Student: The target is a phage transcriptional regulator from Bacillaceae, possibly just one domain of it: MEYKCRLRVILAEKEIKHGDFAKQINTSAAAFSSIVNNHTLPSFETTYKISEVLEMDIKEIWVRIRNDL

The starting antibody Fv, numbered sequentially along each chain (heavy, HC; light, LC), is: VH: QVQLVQSGAEVKKPGASVKVSCKASGYSFTAFRINWMRQAPGQGLEWMGWINPDSRKTTYADKFQGRVTFTLDTSISTAYMELSRLRSDDTAVYYCARLQLNAPGVTGDDYIWGQGTLVTVSS VL: DVVMTQSPLSLPVTLGQPASISCRSSQSLLSIFGLTKLHWYLQKPGQSPQLLIYLASNRVSGVPDRFSGSGSGTDFTLKISRVEAEDVGVYYCMQSFQSPYTFGQGTKLEIK

Predicted structure:
């Protein structure tokens, strides 16, 4: 089961620059780009930190992709 | 730029309800929670809760649970706070606010309060 | 509920002199990710509260650098290095660590 990362849309709507956000969550620009582009999922700790900083539930940020239902 | 504009002052009798509006402009309304606070005359600030316009999720401070309801009209970028069964000690200035306090890369315009709405409850 | 206790509640100060306001929380406001959920507001007479400092020590853009915040855990301080006439009002600390968000009682700063 795969997940779609919504961070690009979310950060754009909140007018938060990717670089500022990556710094706040203590993630390198390369690692953050990988997360935003759906190449990697963040660690549990990083996922929880992103949820706290954005004041959003994890399920609102990473949406499950389901094609067979 | 970014603004929260509230409805005008209201005078109510005990037992009535009041509905305060908070119209947002200058930003994506669904991107941020709307918090509600109040301040009784000569007193400090009291948080009442928030609503997330994206998910419609609400949180109410226990003190107001069962008497307060937060709603939205996203078509006009407006949040509402309704307080029922009013008592004289509900007399206060009511504020809506954007409080996005966990994102320090965001500028001061993102930490704004409405101008306040005086609600007076008297017989 | 997290109880926020400010001291002093009344702060008369001479223009140009420093001022210091203390805020203590009944529990730690430090998140597991290192965010200290303590904020400082100024409410000038007849106005809505305005944010000065967020996350204990970050100054909001446009706030003069004579304002500084410090502390962690449960003990926090707002300092004004040189008080000006425009600094008059009531200062509140506020925690956003857990619901319900709570404010200190306020510190009324006045020029004497």
């Amino acid at each position: 089961m795969e997940y779609k990362c919504r961070l690009r849309v979310i950060l754009a709507e909140k007018e938060i620059k990717h670089g500022d956000f990556a710094k706040q969550i203590n993630t390198s620009a390369a690692a953050f780009s990988s997360i935003v582009n759906n190449h990697t999922l963040p660690s549990f700790e990083t996922t929880y930190k992103i949820s706290e900083v954005l004041e959003m539930d994890i399920k609102e940020i990473w949406v499950r992709i389901r094609n067979d239902l | 730029q970014v603004q929260l504009v509230q409805s005008g002052a209201e005078v109510k009798k005990p037992g009535a309800s009041v509905k305060v509006s908070c119209k947002a402009s200058g930003y994506s309304f669904t991107a941020f929670r709307i918090n509600w606070m109040r301040q009784a005359p000569g007193q400090g600030l009291e948080w009442m809760g928030w609503i997330n316009p994206d998910s419609r999720k609400t949180t109410y401070a226990d003190k107001f649970q069962g008497r307060v309801t937060f709603t939205l009209d996203t078509s006009i970028s407006t949040a509402y706070m309704e307080l029922s069964r009013l008592r004289s000690d509900d007399t206060a200035v009511y504020y809506c606010a954007r409080l996005q306090l966990n994102a320090p890369g965001v500028t001061g315009d993102d930490y704004i309060w409405g101008q306040g709405t005086l609600v007076t409850v008297s017989s | 509920d997290v109880v926020m206790t400010q001291s002093p509640l009344s702060l008369p100060v001479t223009l140009g002199q420093p001022a210091s306001i203390s805020c203590r929380s009944s529990q730690s406001l430090l998140s597991i990710f290192g965010l200290t959920k303590l904020h400082w507001y100024l409410q000038k007479p007849g106005q809505s509260p305005q944010l000065l400092i967020y996350l204990a020590s970050n100054r909001v853009s446009g706030v003069p650098d004579r304002f500084s915040g410090s502390g962690s855990g449960t003990d926090f301080t707002l300092k004004i290095s040189r008080v000006e006439a425009e600094d008059v009002g009531v200062y509140y600390c506020m925690q956003s660590f857990q619901s319900p968000y709570t404010f200190g009682q306020g510190t009324k700063l006045e020029i004497k």

Tutor: All structures and binding outcomes here are predicted from modelled interfaces, not measured.

Student: What does HC N52D with LC S31D do?

Tutor: The pair comes out far behind in the prediction. LC Ser31 in CDR-L1 originally hydrogen-bonds to target Glu52, while HC Asn52 in CDR-H2 grazes target Glu60. The mutant has no reliable pose. Placing acids beside glutamates probably causes repulsion, though neither mutation is tested alone.

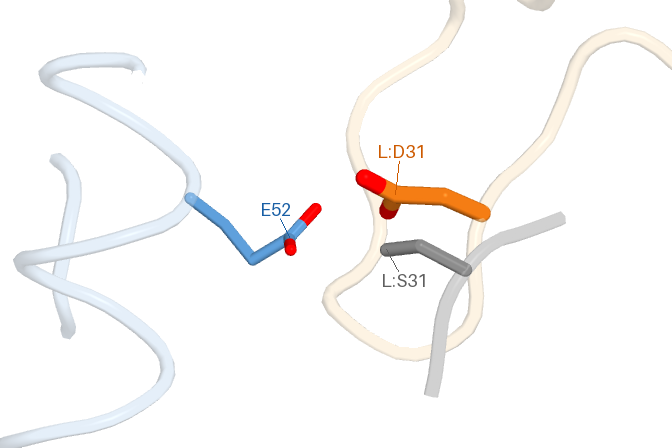
LC S31D beside target Glu52, with the old side chain gray, the new one orange and the target blue. Throughout, dashed lines are the polar contacts of just the one model drawn; only those that persist from model to model count as bonds in the text.

Student: And HC A31E/K57Y?

Tutor: That is far less likely to bind, by the model. In the template, our best design so far, HC Ala31 rests against target Glu13 and Lys14, its backbone hydrogen-bonding to the latter, and HC Lys57 skims target Asp57. Glutamate might crowd that spot or repel Glu13, but the mutant cannot be placed confidently.

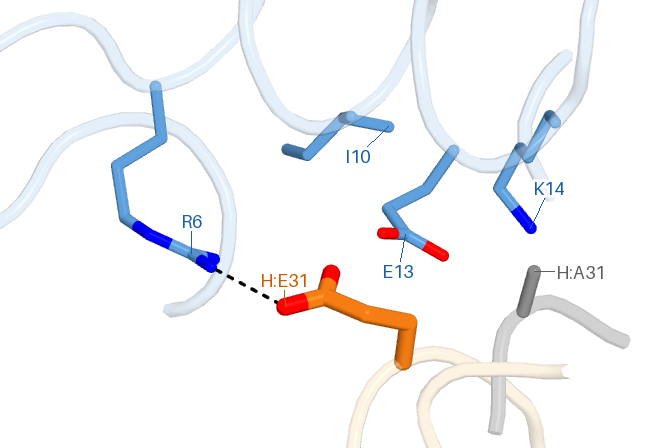
HC A31E with target Arg6, Ile10, Glu13 and Lys14.

Student: How does HC S28Y/P104N fare?

Tutor: It comes out about level in the prediction. HC Tyr28 lies against target Glu13, which serine only brushes. In CDR-H3, Asn104 trades proline's packing on target Gln24 for a backbone hydrogen bond, while HC Asn102 loses its bond to the target Glu52 backbone. Gains and losses may cancel.

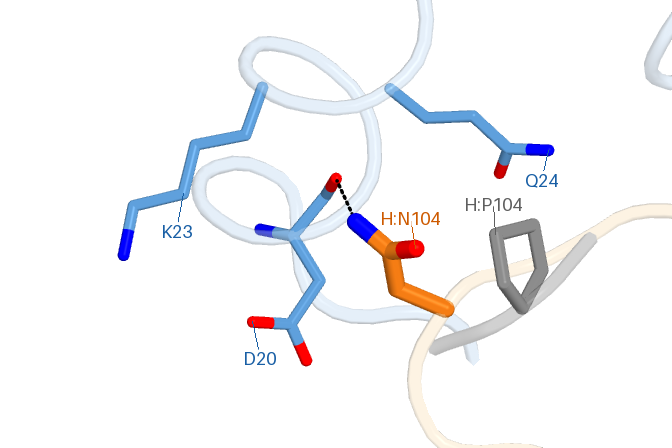
HC P104N near target Asp20, Lys23 and Gln24.

Student: What about HC N102I/V106Q, both in CDR-H3?

Tutor: The modelled interaction is about unchanged. HC Ile102 keeps the backbone bond to target Gln24, but exchanges asparagine's contacts with target Glu52 and Val53 for hydrophobic ones with Ile16 and Phe21. HC Gln106 just reaches target residues 14 to 16, where valine has no stable contact.

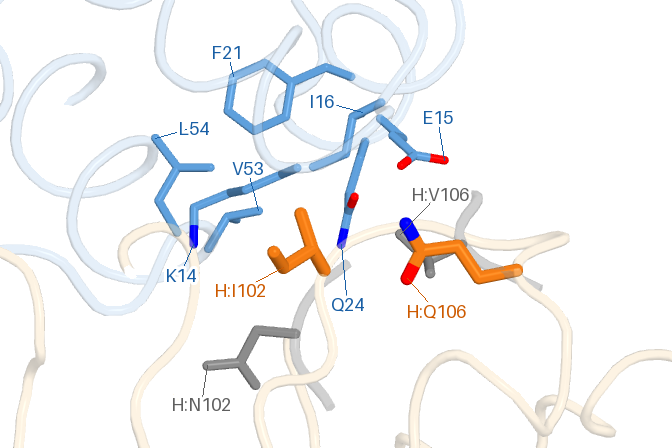
HC N102I/V106Q with target residues including Ile16, Phe21, Gln24 and Val53.

Student: And LC S31F alone?

Tutor: It roughly matches the template in silico. The ring leans on target Glu52 in place of serine's hydrogen bond. LC Ile32 gains contact with target Tyr48, while HC Asn102 loses its backbone bond to target Gln24. The serine hydroxyl therefore seems replaceable.

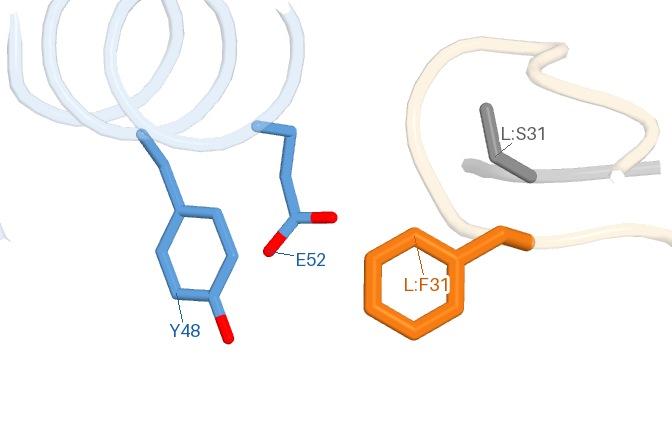
LC S31F beside target Tyr48 and Glu52.

Student: What if the mutation is LC S31R?

Tutor: It is about as likely to bind, by the model, so the starting design remains the template. LC Arg31 forms a salt bridge with target Glu52, but LC Lys37 switches its own bridge from there to target Glu55. This looks more like a reshuffling of charge pairs than a net gain.

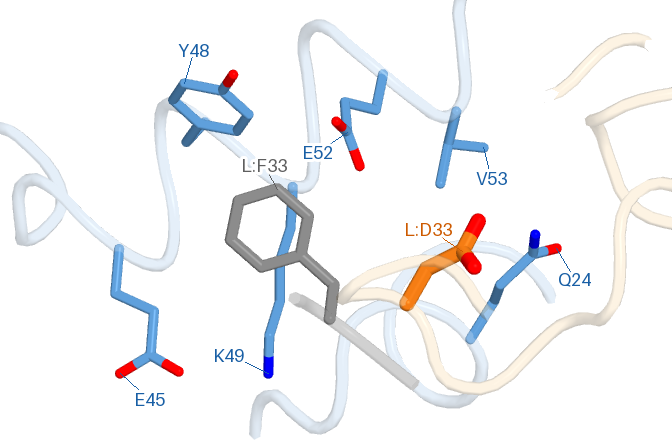
LC F33D with target Glu45, Tyr48, Lys49 and Glu52.

Student: That skips a step. Before LC S31R comes LC F33D/Y101R, on the same template. How does it do?

Tutor: The modelled interaction gets far weaker, with no dependable pose. LC Phe33 normally covers target Glu45, Tyr48 and Lys49 on a helix, whereas LC Tyr101 has no lasting target contact. Aspartate plausibly sacrifices aromatic packing and adds charge near glutamates, though the arginine could also do harm. LC S31R, by contrast, leaves that ring available.

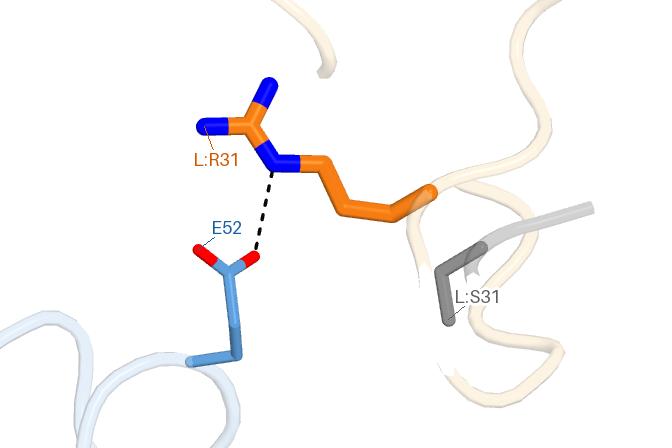
LC S31R beside target Glu52.

Student: What happens with HC N102V and LC F33E?

Tutor: They underperform in silico, and the pose is again uncertain. Valine cannot make asparagine's side-chain bond to the target Glu52 backbone, and glutamate replaces the ring lying on the target helix. Both variants with an acid at LC position 33 fall behind, which suggests a poor match there, although each carries another mutation.

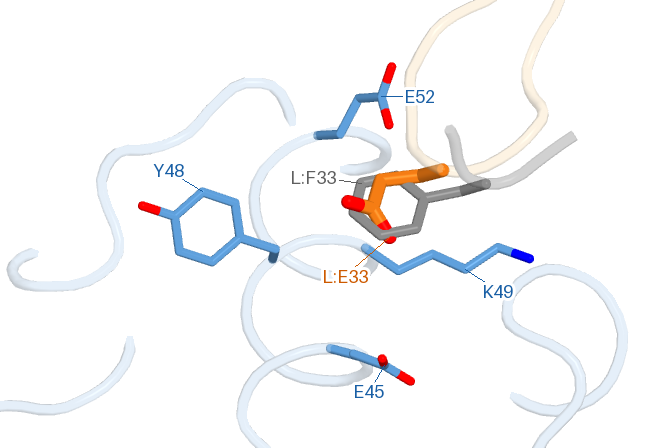
LC F33E with target Glu45, Tyr48, Lys49 and Glu52.

Student: And HC P104I?

Tutor: It comes out ahead in the prediction and becomes the template. Proline and isoleucine both sit against target Gln24, so the contacts do not explain the gain. Isoleucine may fit better, or free the loop from proline's backbone constraint.

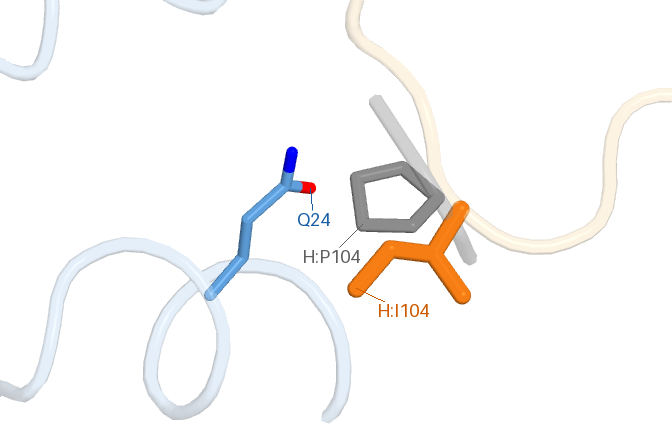
HC P104I beside target Gln24.

Student: From there, what does HC S28I/D110Y do?

Tutor: The modelled interaction gets stronger, and both mutations carry forward. HC Ile28 settles against target Glu13. HC Tyr110, unlike the aspartate, reaches target Lys14 and Glu15, packing against them and hydrogen-bonding to their backbones. HC Gln100 also gains bonds to target Lys14, Glu55 and the Leu54 backbone. The larger side chains may fill gaps, but their contributions are not separated.

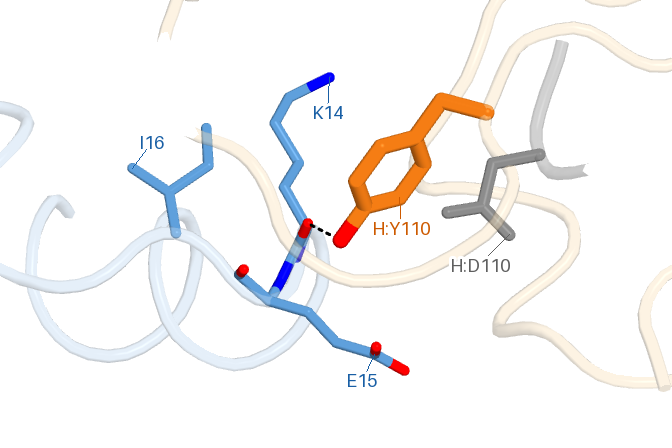
HC D110Y with target Lys14, Glu15 and Ile16.

Student: How about LC L35S in CDR-L1?

Tutor: It is less likely to bind, by the model. Leucine lies against target Glu52, and serine seems too short to hold that contact. Elsewhere, HC Gln100 gains packing on target Lys14 but loses its bond to Glu55, and HC Val106 loses contact with target Ile16.

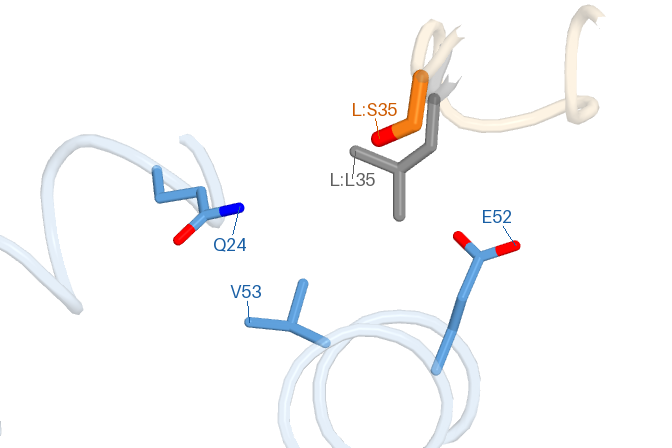
LC L35S near target Gln24, Glu52 and Val53.

Student: And HC Y110N combined with LC S31R?

Tutor: This step comes out behind in the prediction. HC Asn110 only grazes target Glu15, giving up tyrosine's packing and backbone bonds. LC Arg31 bridges to target Glu52, but HC Asn52 and Ser55 lose their bonds to target Glu60. Since LC S31R is neutral on the earlier template, losing tyrosine is the likelier cause.

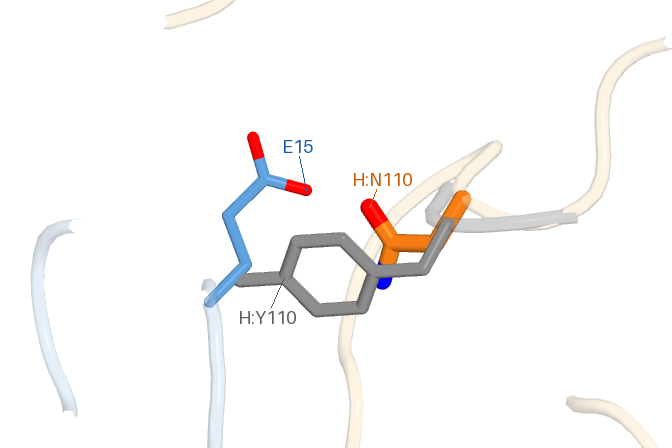
HC Y110N near target Glu15, with the old binder laid onto the new pose.

Student: What comes of HC A103L/G108E?

Tutor: It outperforms the template in silico and replaces it. Alanine scarcely reaches the target, whereas HC Leu103 nestles against target Ile16, Phe21 and Val53. HC position 108 makes no stable contact either way. Covering that hydrophobic patch is a plausible explanation, although an indirect effect of the glutamate remains possible.

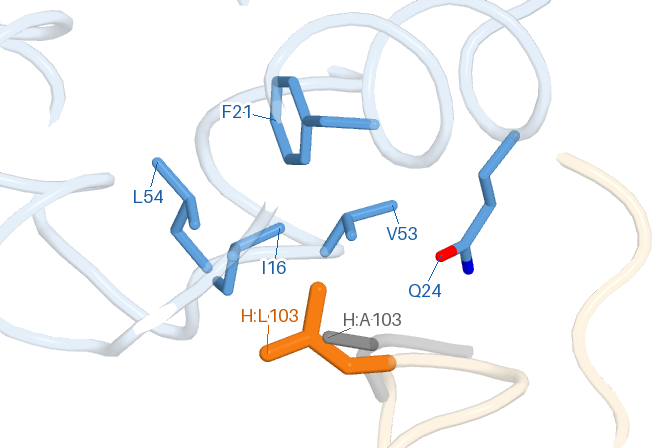
HC A103L among target Ile16, Phe21, Gln24, Val53 and Leu54.

Student: And HC Q100K/N102Q?

Tutor: The modelled interaction gets weaker. HC Lys100 loses glutamine's bonds to target Lys14, Leu54 and Glu55. HC Gln102 keeps asparagine's packing and its bond to target Glu52, but not the backbone bonds to Gln24 and Glu55. An amide both donates and accepts hydrogen bonds, while lysine's side chain only donates, which may matter at position 100.

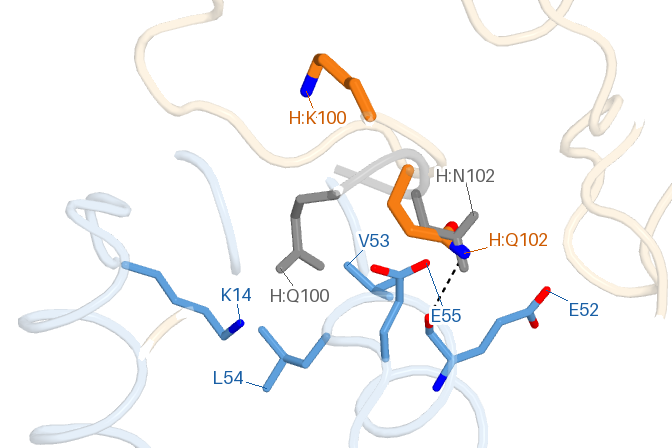
HC Q100K/N102Q with target Lys14, Glu52, Val53, Leu54 and Glu55.

Student: What about HC I28N/L103W?

Tutor: It comes out far behind in the prediction. HC Asn28 retains little of isoleucine's contact with target Glu13. HC Trp103 covers leucine's patch and extends to target Asp20 and Gln24, yet HC Gln100 loses its bond to target Glu55. Touching more of the target need not mean fitting better.

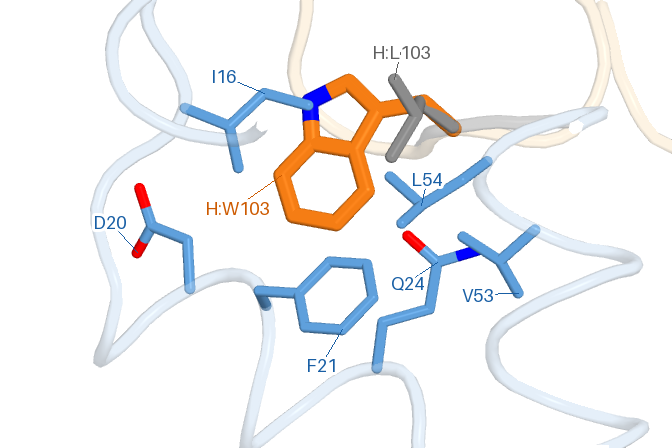
HC L103W with target residues including Ile16, Asp20, Phe21 and Val53.

Student: How does LC F33Y compare?

Tutor: It performs about equally in silico, so the template stays. Either ring rests on target Tyr48, Lys49 and Glu52, though HC Asn102 loses its backbone bond to target Glu55. The ring appears to do the work, with no evident benefit from the hydroxyl.

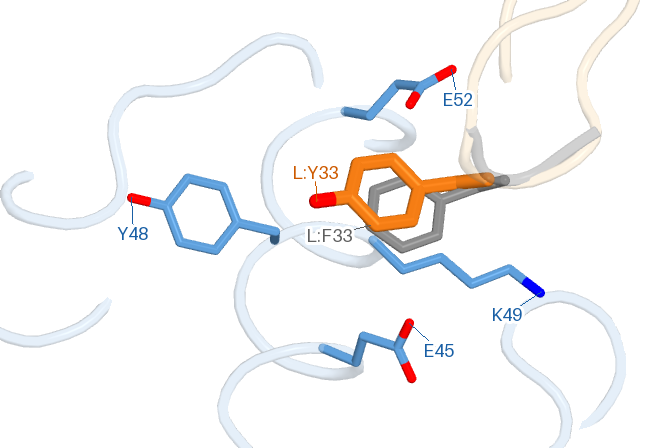
LC F33Y against target Glu45, Tyr48, Lys49 and Glu52.

Student: And HC L103W by itself?

Tutor: It underperforms in silico. Tryptophan reaches target Asp20 and Gln24 but leaves Val53, and HC Gln100 loses its bonds to target Lys14 and Glu55. Its bulk probably disturbs the neighboring loop residues. The drop is smaller than with HC I28N included, suggesting that Ile28 also contributes.

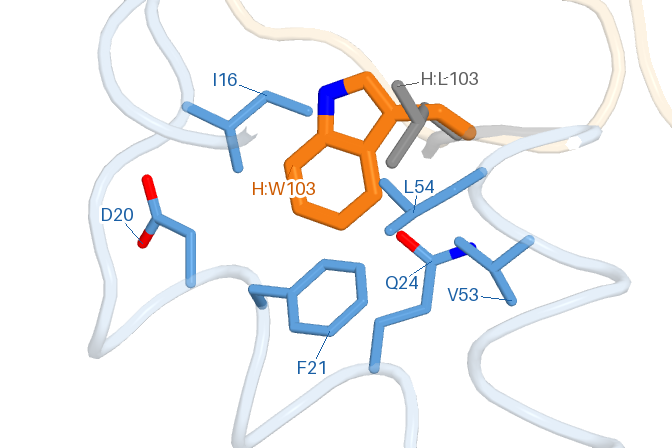
HC L103W among target Ile16, Asp20, Phe21, Gln24, Val53 and Leu54.

Student: Which design is best overall?

Tutor: The one carrying HC S28I/A103L/P104I/G108E/D110Y, with LC unchanged. It comes out far ahead of the start in the prediction, with a moderately confident interface. Its sequence is: VH: QVQLVQSGAEVKKPGASVKVSCKASGYIFTAFRINWMRQAPGQGLEWMGWINPDSRKTTYADKFQGRVTFTLDTSISTAYMELSRLRSDDTAVYYCARLQLNLIGVTEDYYIWGQGTLVTVSS VL: DVVMTQSPLSLPVTLGQPASISCRSSQSLLSIFGLTKLHWYLQKPGQSPQLLIYLASNRVSGVPDRFSGSGSGTDFTLKISRVEAEDVGVYYCMQSFQSPYTFGQGTKLEIK

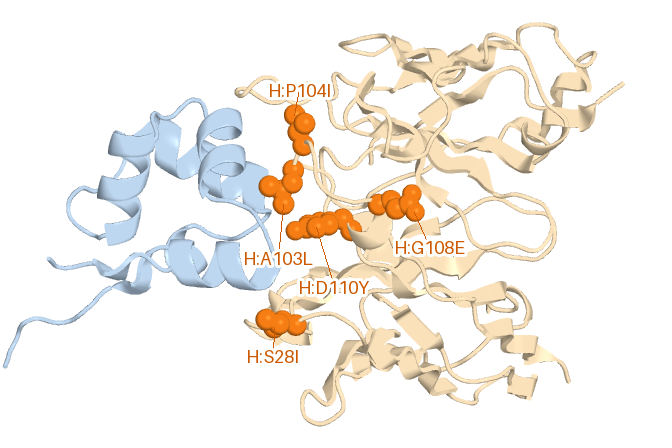
The whole final complex, with the target pale blue, the binder pale orange and the mutated side chains as orange spheres.

Student: So what does this target want from a binder?

Tutor: The predictions favor aliphatic side chains in CDR-H3: HC Leu103 on target Ile16, Phe21 and Val53, and HC Ile104 against target Gln24. Around them, they favor the hydrogen-bonding amide of HC Gln100 between target Lys14 and Glu55, HC Tyr110 reaching the target Lys14 backbone, and HC Ile28 against target Glu13. On the target helix bearing Tyr48 and Glu52, they favor an aromatic ring at LC position 33 and leucine at 35, while LC position 31 tolerates serine, phenylalanine or arginine.

They disfavor tryptophan at HC position 103 and shrinking LC Leu35 to serine. New acids facing the target's glutamates also look worth avoiding, although that evidence comes entirely from paired mutations.